# Side-chain swaps in a nanobody against nicotinamide-nucleotide adenylyltransferase

The target was nicotinamide-nucleotide adenylyltransferase from Thermoproteota.

Target sequence: MVRRTLFFGRFQPFHLGHLMVVKWALEERKYDEIVIMVGMASESHTPRNPFTAGERIWMIREALREAGIDLSRIITATLPTMEVHVGAAHYVLTHVPPVESIITRNPVIARVFREAGIKVEKPPAFNRNELRGEHIRRLIAAGGAWEHLVPPAVVRIIREIDGVARIREITTED

Starting nanobody, numbered sequentially along the chain: DVQLQASGGGSVQAGGSLRLSCVASQNVSKFNELGWYRQVPGSQRERVALIYLNLTMTAGSVEGRFTISRDNAKNSIYLQMNNLKPEDSAVYYCRAQNGRSYWGQGTQVTVSS

Computed backbone of the complex, before any changes:
Amino acid sequence: MVRRTLFFGRFQPFHLGHLMVVKWALEERKYDEIVIMVGMASESHTPRNPFTAGERIWMIREALREAGIDLSRIITATLPTMEVHVGAAHYVLTHVPPVESIITRNPVIARVFREAGIKVEKPPAFNRNELRGEHIRRLIAAGGAWEHLVPPAVVRIIREIDGVARIREITTED
Amino acid sequence: DVQLQASGGGSVQAGGSLRLSCVASQNVSKFNELGWYRQVPGSQRERVALIYLNLTMTAGSVEGRFTISRDNAKNSIYLQMNNLKPEDSAVYYCRAQNGRSYWGQGTQVTVSS
Repeated sequence: MVRRTLFFGRFQPFHLGHLMVVKWALEERKYDEIVIMVGMASESHTPRNPFTAGERIWMIREALREAGIDLSRIITATLPTMEVHVGAAHYVLTHVPPVESIITRNPVIARVFREAGIKVEKPPAFNRNELRGEHIRRLIAAGGAWEHLVPPAVVRIIREIDGVARIREITTED
Repeated sequence: DVQLQASGGGSVQAGGSLRLSCVASQNVSKFNELGWYRQVPGSQRERVALIYLNLTMTAGSVEGRFTISRDNAKNSIYLQMNNLKPEDSAVYYCRAQNGRSYWGQGTQVTVSS
């Protein structure tokens, strides 16, 4: 049986902490496949969700390729919203192949999935205060140093789509 | 064309320490990932520690006991192993990767009770 796990997040953008969780799932927890589900997939060009779901998937796949991960082990999926408070586990699970577990440190998500009979994997905390999407987006908007917080492939994609300018324009009033 | 030479293994009593070294034939800063793996006969290799770019991760089984580091000036990767247990006995391999993987030849660690 294929051992498959679910990693659910917004990935705005995919950063080094996210990449380390994927490596941990595949290399230490020995899952055959990981489903990386992009939440709030219908929202883009907002301060909290500047990148489209397609751009986020592109960032994820290129970052994992750069890290030497066999992409045949990676399944990407989308969820239009993150409003998954009630009945959320079953709703989320309809969007993915069967998974034996979910990777999360969020206690509410952990409880909801545990009640649905899905094992919860708590990943190591990569506890740099800097490895958070909000912090990275704030640095980009302010002209601060952000490139070292994301995989090099993500830097290149953000530059290619003019993402720095996008974030600055949608975050500030001219 | 990249060679890795691991050393520093040996026999030690439980509770003891060892420091493994791995010298690369090229500058270790050229690699996105550096790591240490171990293998017990009849089992698959398992990762015990890695550095990816500037982040480190250690396996849960050795957390708090093993520390990976590098020294770019010496083209070297290290594994500091403290509070060793008999279950840590294995052949330890270093690895370097930047798209393609390169492995050292391994160094034996034996921990006696």

All structures and binding effects described here were predicted by computation rather than measured.

## Leu53Lys and Ala59Pro

Both swaps fell in the binder's CDR2, where Leu53 had rested against target Leu16 and Pro152, and Ala59 had grazed target Glu28. Predicted affinity was lower than for the starting design, which remained the parent.

Lys53 kept both neighbors and Pro59 pressed against Glu28, but hydrogen bonds from binder Gly60 to target Glu28 and from binder Gln97 to target Ala67 disappeared. A charge beside nonpolar residues, or proline's constraint on the backbone next to Gly60, could have been responsible.

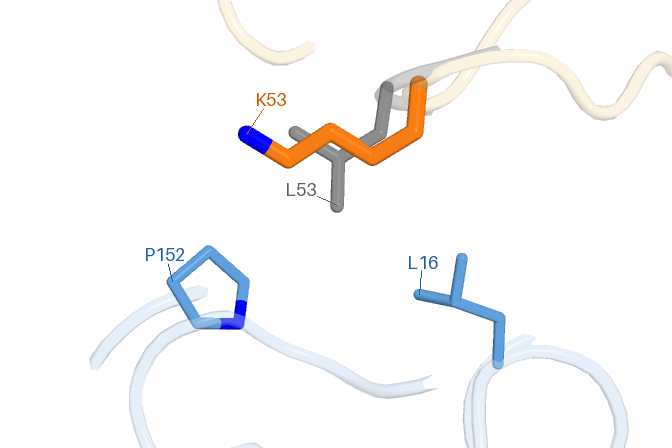
Leu53Lys is shown with the old side chain in gray, the new one in orange, and target Leu16 and Pro152 in blue. Throughout, dashed lines are the polar contacts of just the one model drawn; the text counts only contacts that most of the models share.

## Asn54Thr and Gly99Arg

Binder Asn54, in CDR2, had only brushed target Arg128, while Gly99, in CDR3, had no consistent partner. The variant's affinity was estimated to be higher than the parent's, and both swaps were carried forward.

Thr54 lightly touched target Leu16 and His148, and Arg99 found no lasting contact. Binder Tyr52 and Leu53 lost their packing against Leu16, and binder Gln97 lost its hydrogen bond. These contacts did not explain the gain.

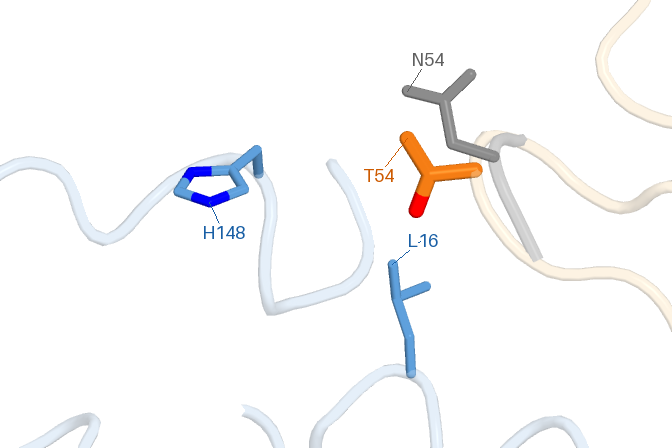
Asn54Thr is shown beside target Leu16 and His148.

## Tyr52Trp and Leu53Phe

In CDR2, binder Tyr52 had lain against the target's helical residues Leu19, Met20, Lys23 and Ala67, and Leu53 against target Pro152. Modeling suggested that the swaps greatly loosened binding relative to the parent.

No reliable binding geometry emerged. Enlarging two adjacent side chains may have crowded the helical surface, though neither swap was tested alone.

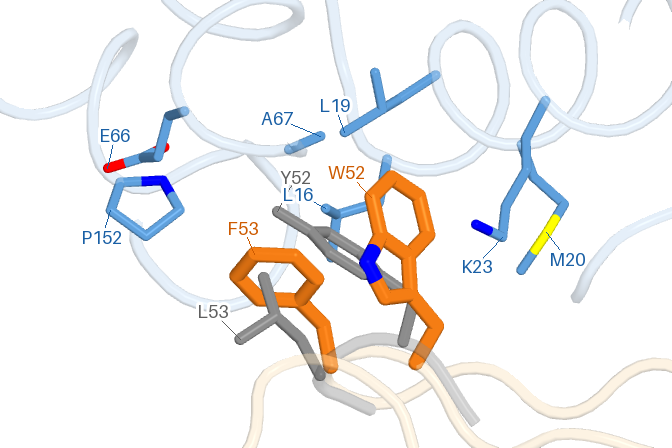
Tyr52Trp and Leu53Phe are shown with target Leu19, Met20, Lys23, Ala67 and Pro152.

## Tyr52Asn and Leu55Ile

Binder Tyr52 had covered the patch around target Leu19 and Met20, while Leu55, also in CDR2, had met target Leu16, Met20 and Leu131. With these swaps, the binder was predicted to bind far less readily than the parent.

The variant could not be placed with confidence. Isoleucine preserved nonpolar character, so trading a broad aromatic ring for a short polar amide seemed the likelier cause.

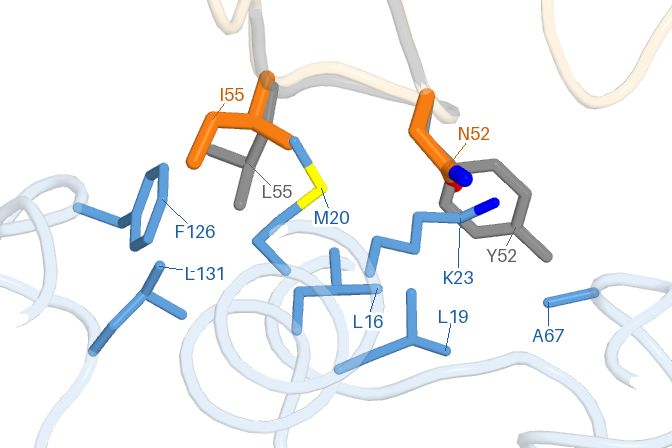
Leu55Ile and Tyr52Asn are overlaid on the parent's pose, with target Leu16, Leu19, Met20, Lys23 and Leu131.

## Leu53Ile and Thr58Asp

Binder Leu53 had contacted target Pro152, and Thr58, in CDR2, had skimmed target Glu28. Benchmarked against the parent, the variant ranked about equally for predicted binding, and the parent was retained.

Ile53 reached target Leu16 as well as Pro152, and Asp58 stayed at the fringe of Glu28. Binder Arg47 gained a salt bridge to Glu28, while Tyr52 exchanged target Met20 for Leu16. Position 53 appeared to tolerate another aliphatic residue of the same size.

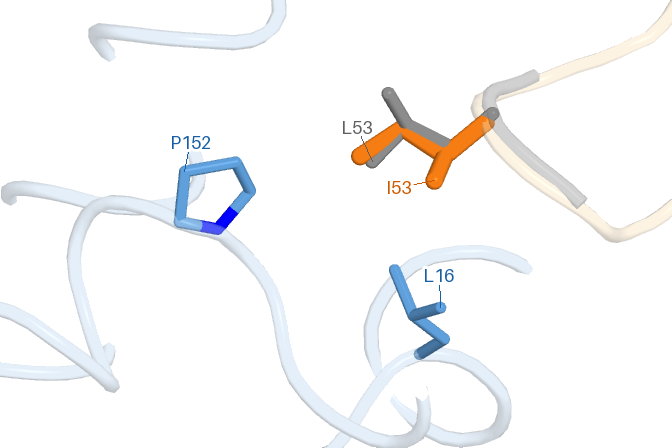
Leu53Ile is shown against target Leu16 and Pro152.

## Tyr52Phe and Leu55Pro

Binder Tyr52 and Leu55 had shared target Met20, with the leucine also reaching target Leu16 and Leu131. Compared with the parent, the binder carrying these swaps showed a predicted loss of affinity.

Phe52 kept the tyrosine's partners, but Pro55 no longer reached Leu131. Binder Leu53 lost target Pro152, and binder Gly60 lost its hydrogen bond. Proline may have distorted CDR2, although the missing tyrosine hydroxyl could also have mattered.

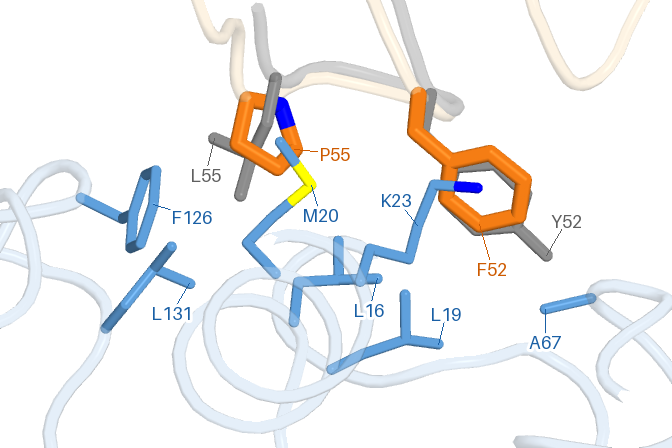
Tyr52Phe and Leu55Pro are shown with target Leu16, Leu19, Met20, Ala67 and Leu131.

## Leu55Phe and Thr58Arg

Binder Leu55 had sat among target Leu16, Met20 and Leu131, with Thr58 just touching target Glu28. For this variant, predicted affinity versus the parent was far lower.

The binder shifted on the target. Phe55 left Met20 and reached target His148 and Leu149, while Arg58 made a backbone hydrogen bond with target Asn127. Binder Tyr52 lost target Lys23 and Ala67, and binder Met57 lost target Trp24. The larger side chains may have gained their contacts by displacing more useful ones.

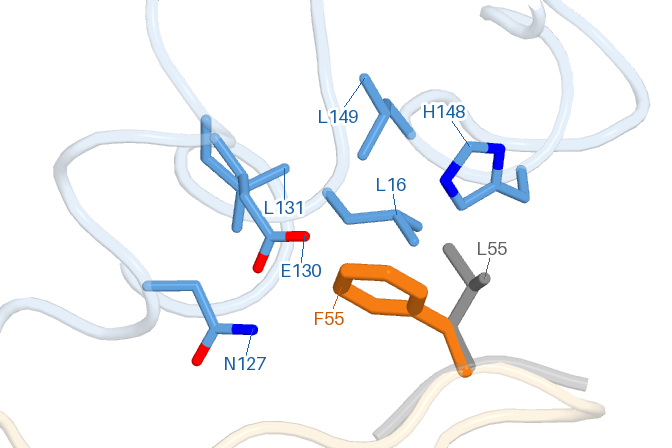
Leu55Phe is shown with the parent overlaid on the variant's pose, near target Leu16, Leu131, His148 and Leu149.

## Glu33Asn and Tyr52Val

Binder Glu33, in CDR1, had formed a salt bridge with target Lys23, a residue that binder Tyr52 also leaned on. The variant's affinity was estimated to be far below the parent's.

No dependable complex was obtained. Asparagine lacked the charge for the salt bridge and valine lacked the ring's reach, so the pair plausibly weakened two holds on the same helix.

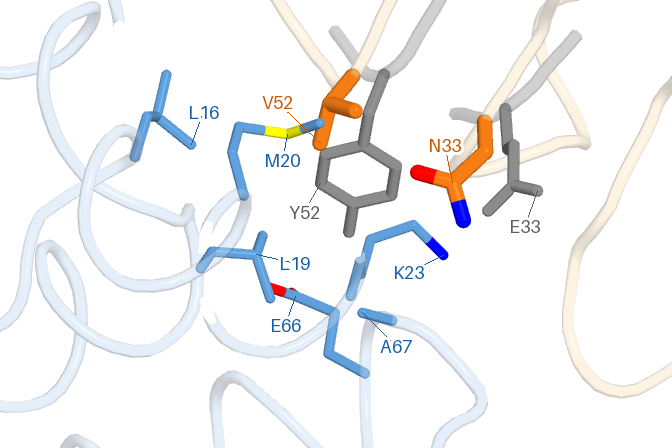
Tyr52Val and Glu33Asn are shown with target Leu19, Met20, Lys23 and Ala67.

## Tyr52Arg and Ala59Val

Binder Tyr52 had occupied the largely nonpolar patch around target Leu19, Met20 and Ala67, whereas Ala59 had scarcely met target Glu28. The model suggested much looser binding than the parent's.

The binder's position was unresolved. Arginine would have brought positive charge onto that patch and close to target Lys23, a plausible penalty, though Val59 may have contributed.

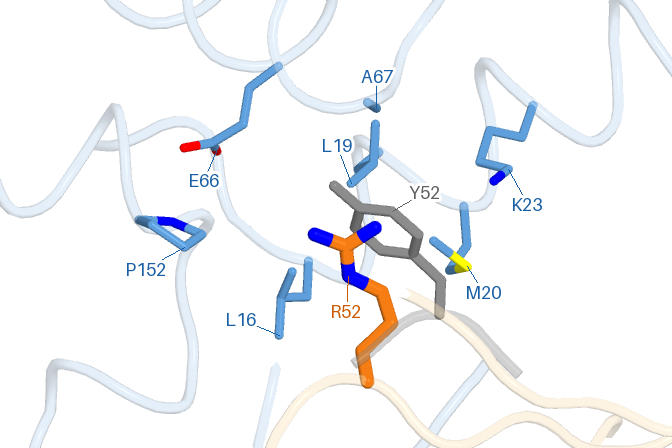
Tyr52Arg is shown among target Leu16, Leu19, Met20, Lys23 and Ala67.

## Glu33Arg and Met57Leu

Binder Glu33 had paired with target Lys23 while lying near the like-charged target Glu27. Met57, in CDR2, had nestled against target Met20, Trp24 and Phe126. After both swaps, the binder was expected to engage the target far less readily than the parent.

No trustworthy contacts could be assigned. Charge reversal probably turned attraction to Lys23 into repulsion, and branched leucine may have fitted less well than flexible methionine.

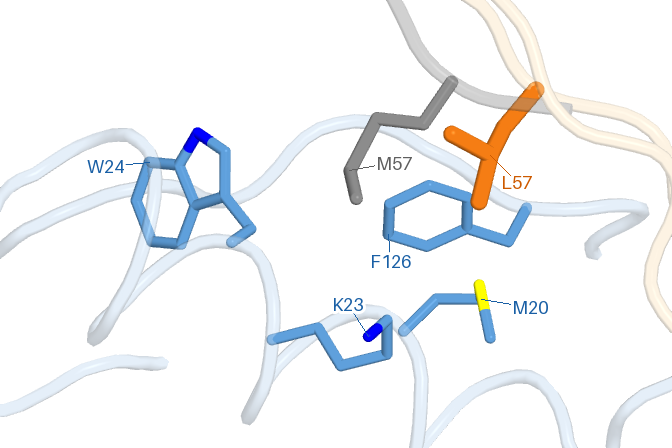
Met57Leu is shown with target Met20, Lys23, Trp24 and Phe126.

## Tyr52Gly and Met57Tyr

Binder Tyr52 and Met57 had both rested on target Met20, with the methionine extending to target Trp24 and Phe126. Set against the parent, this variant ranked far lower for predicted binding.

The prediction gave no convincing arrangement. Glycine removed one packing side chain entirely, while tyrosine may have been too bulky and rigid to replace the other.

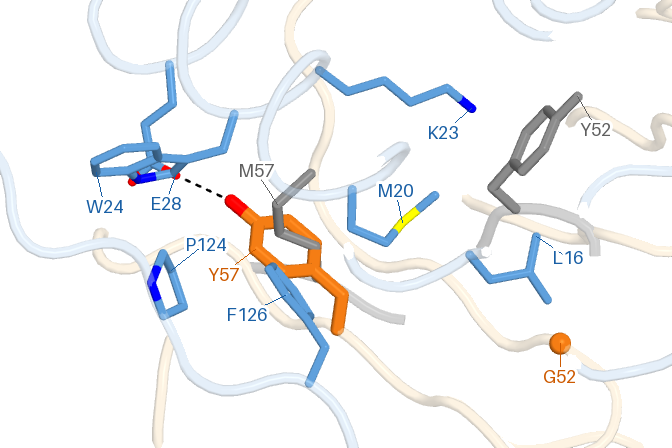
Met57Tyr and Tyr52Gly are shown near target Met20, Lys23, Trp24 and Phe126.

## Asn32Leu and Leu55Val

Binder Asn32, in CDR1, had made no sustained contact, and Leu55 had touched target Leu16, Met20 and Leu131. Relative to the parent, the binder carrying these swaps showed a computed gain in affinity and became the new parent.

Leu32 settled against target Glu66, while Val55 kept the leucine's partners and added target Phe126. Binder Tyr52 and Leu53 regained Leu16, and Gln97 recovered its hydrogen bond to the backbone of target Ala67. Compact valine may have let CDR2 seat more closely, but the added CDR1 packing was also a candidate.

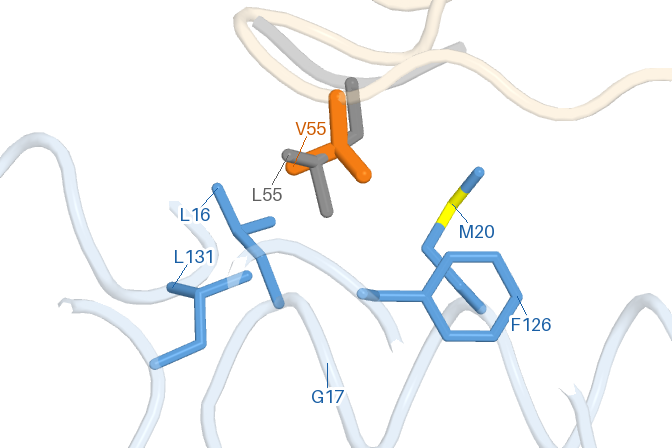
Leu55Val is shown with target Leu16, Gly17, Met20, Phe126 and Leu131.

## Tyr52Phe and Thr58Gln

In this parent, Tyr52 had contacted target Leu16, Leu19, Met20 and Ala67, and Thr58 had grazed target Glu28. The variant's predicted affinity versus the parent was far lower.

Phe52 retained the same partners, and Gln58 had no steady one. So little change in contacts did not explain so large a drop. Both Phe52 variants had fared worse, hinting at a role for the hydroxyl, but each carried a second swap.

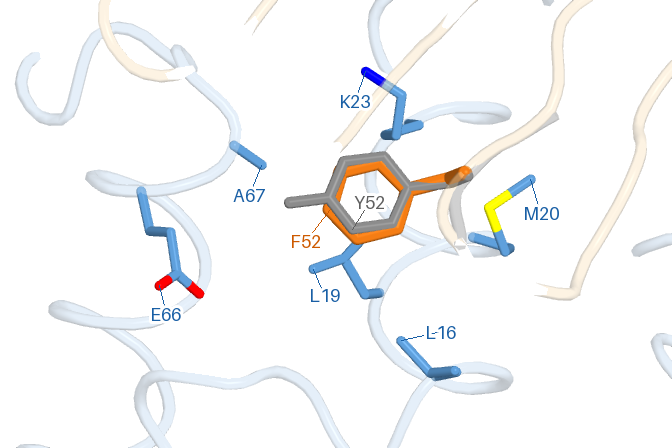
Tyr52Phe is shown against target Leu16, Leu19, Met20 and Ala67.

## Leu32Phe and Leu50Ile

Binder Leu32 had lain against target Glu66, and Leu50, in CDR2, against target Met20. This variant's affinity was estimated to be lower than the parent's.

Both new residues kept those partners, leaving the loss unexplained by contacts. A ring at position 32 or altered branching at position 50 may have fitted less comfortably.

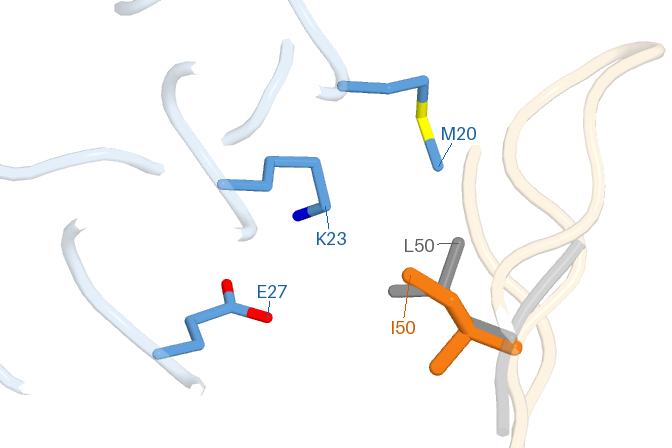
Leu50Ile is shown beside target Met20, Lys23 and Glu27.

## Tyr52Trp and Met57Thr

Binder Tyr52 had spanned target Leu16, Leu19, Met20 and Ala67, and Met57 had met target Met20, Lys23, Trp24 and Phe126. Modeling suggested that the pair loosened binding greatly compared with the parent.

As with the earlier Trp52 variant, no reliable complex emerged. Tryptophan may have been too large for its site, and threonine too short and polar to substitute for methionine.

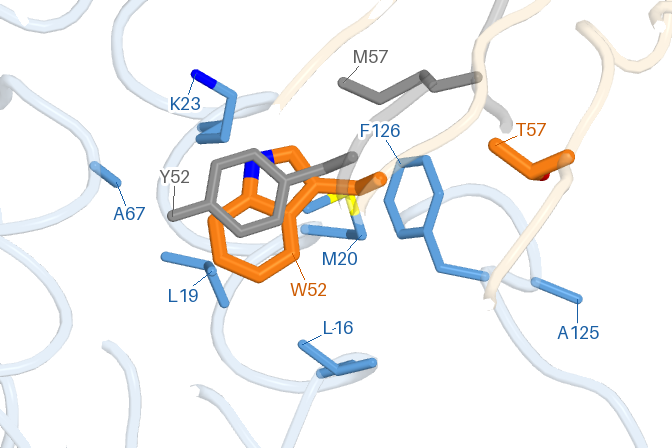
Tyr52Trp and Met57Thr are shown with target Leu16, Leu19, Met20, Lys23, Ala67 and Phe126.

## Thr56Ile and Gln97Phe

Binder Thr56, in CDR2, had brushed target Met20 and Phe126, while Gln97, in CDR3, had hydrogen-bonded to the backbone of target Ala67. With these swaps, the binder was predicted to bind more readily than the parent, and both were kept.

Phe97 lay against target Ala67 and the adjoining loop residue Gly68, whereas Ile56 only skimmed Phe126. Binder Leu50 lost its packing on Met20, and binder Arg95 approached the like-charged target Lys23. The ring's packing may have outweighed these costs and the lost hydrogen bond, although its effect could not be separated from that of Ile56.

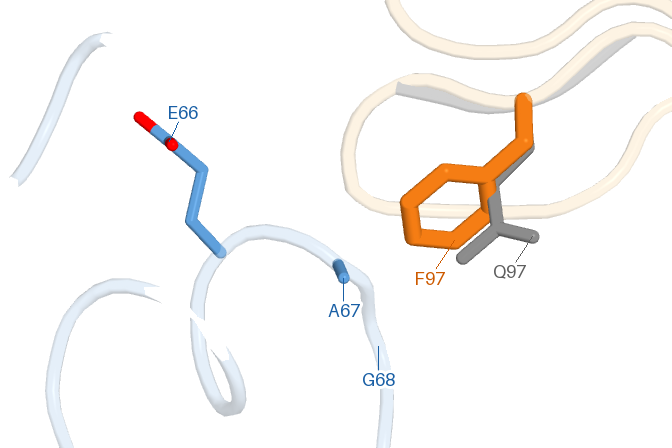
Gln97Phe is shown with target Glu66, Ala67 and Gly68.

## Tyr52Val and Thr58Lys

Binder Tyr52 had still covered target Leu16, Leu19, Met20 and Ala67, with Thr58 at the edge of target Glu28. Benchmarked against the parent, the variant ranked far lower for predicted binding.

Val52 reached only target Met20 and Lys23, and Lys58 formed no salt bridge with Glu28 despite its opposite charge. The smaller footprint at position 52 seemed the likeliest cause.

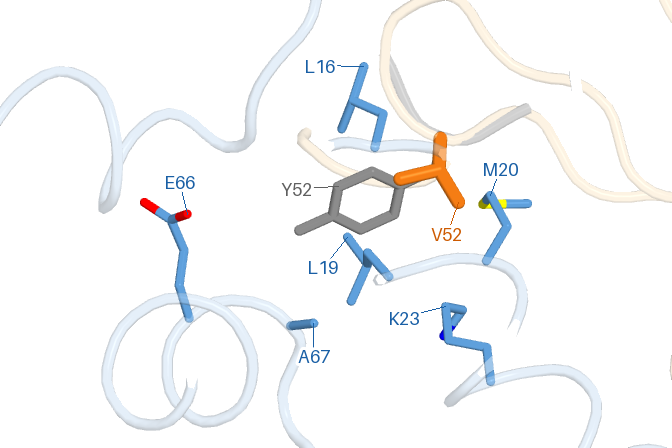
Tyr52Val is shown among target Leu16, Leu19, Met20, Lys23 and Ala67.

## Leu50Ala and Met57Phe

Binder Leu50 had made glancing contact with target Met20, Lys23 and Glu27, while Met57 had fitted against target Met20, Lys23, Trp24 and Phe126. Compared with the parent, this binder showed a large predicted loss of affinity.

Like every variant that replaced Met57, it could not be positioned reliably. A rigid ring may not have followed methionine's path along the surface, and alanine may have left a gap nearby.

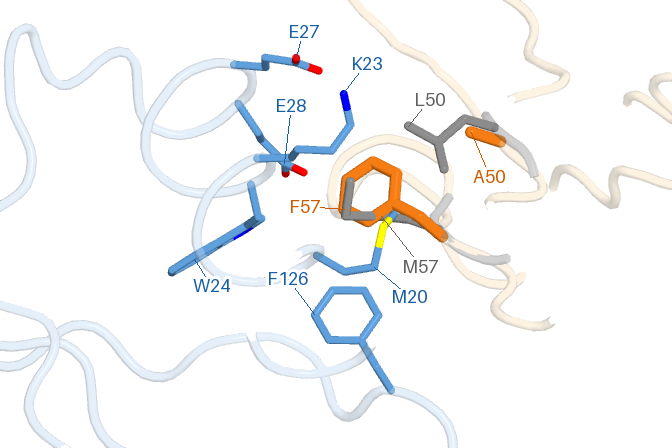
Met57Phe and Leu50Ala are shown with target Met20, Lys23, Trp24, Glu27 and Phe126.

## The final design

The best design carried Asn32Leu, Asn54Thr, Leu55Val, Thr56Ile, Gln97Phe and Gly99Arg. It ranked far above the starting nanobody for predicted binding, and its interface was modeled with confidence.

Final sequence: DVQLQASGGGSVQAGGSLRLSCVASQNVSKFLELGWYRQVPGSQRERVALIYLTVIMTAGSVEGRFTISRDNAKNSIYLQMNNLKPEDSAVYYCRAFNRRSYWGQGTQVTVSS

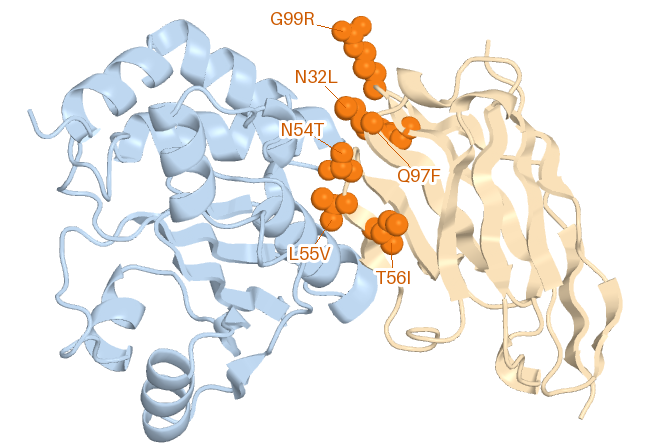
The whole final complex is shown with the target in pale blue, the binder in pale orange, and side chains that differ from the start as orange spheres.

## What the target wanted from a binder

The predictions favored a closely fitted, largely nonpolar CDR2 over target Leu16 and Met20. On the binder, this meant tyrosine at 52, an aliphatic leucine or isoleucine at 53, compact valine at 55, and flexible methionine at 57 reaching target Trp24 and Phe126. Every variant that replaced binder Tyr52 or Met57 was predicted to bind worse, although swaps always came in pairs.

Around that core, the favored designs kept complementary charges, with acidic binder Glu33 facing target Lys23, and the framework's basic Arg47 facing target Glu27 and Glu28. Binder Gly60 added a backbone hydrogen bond to Glu28. Nonpolar binder Leu32 and Phe97 extended the packing across target Glu66 to Gly68, each as part of a favorable pair.

The predictions disfavored variants that removed or enlarged the ring at binder position 52, put branched or aromatic residues at 57, or lost the negative charge at 33. Variants with lysine or phenylalanine at 53, or proline or phenylalanine at 55, also fared poorly. Overall, they favored preserving the shape of the core and adding nonpolar contact at its rim.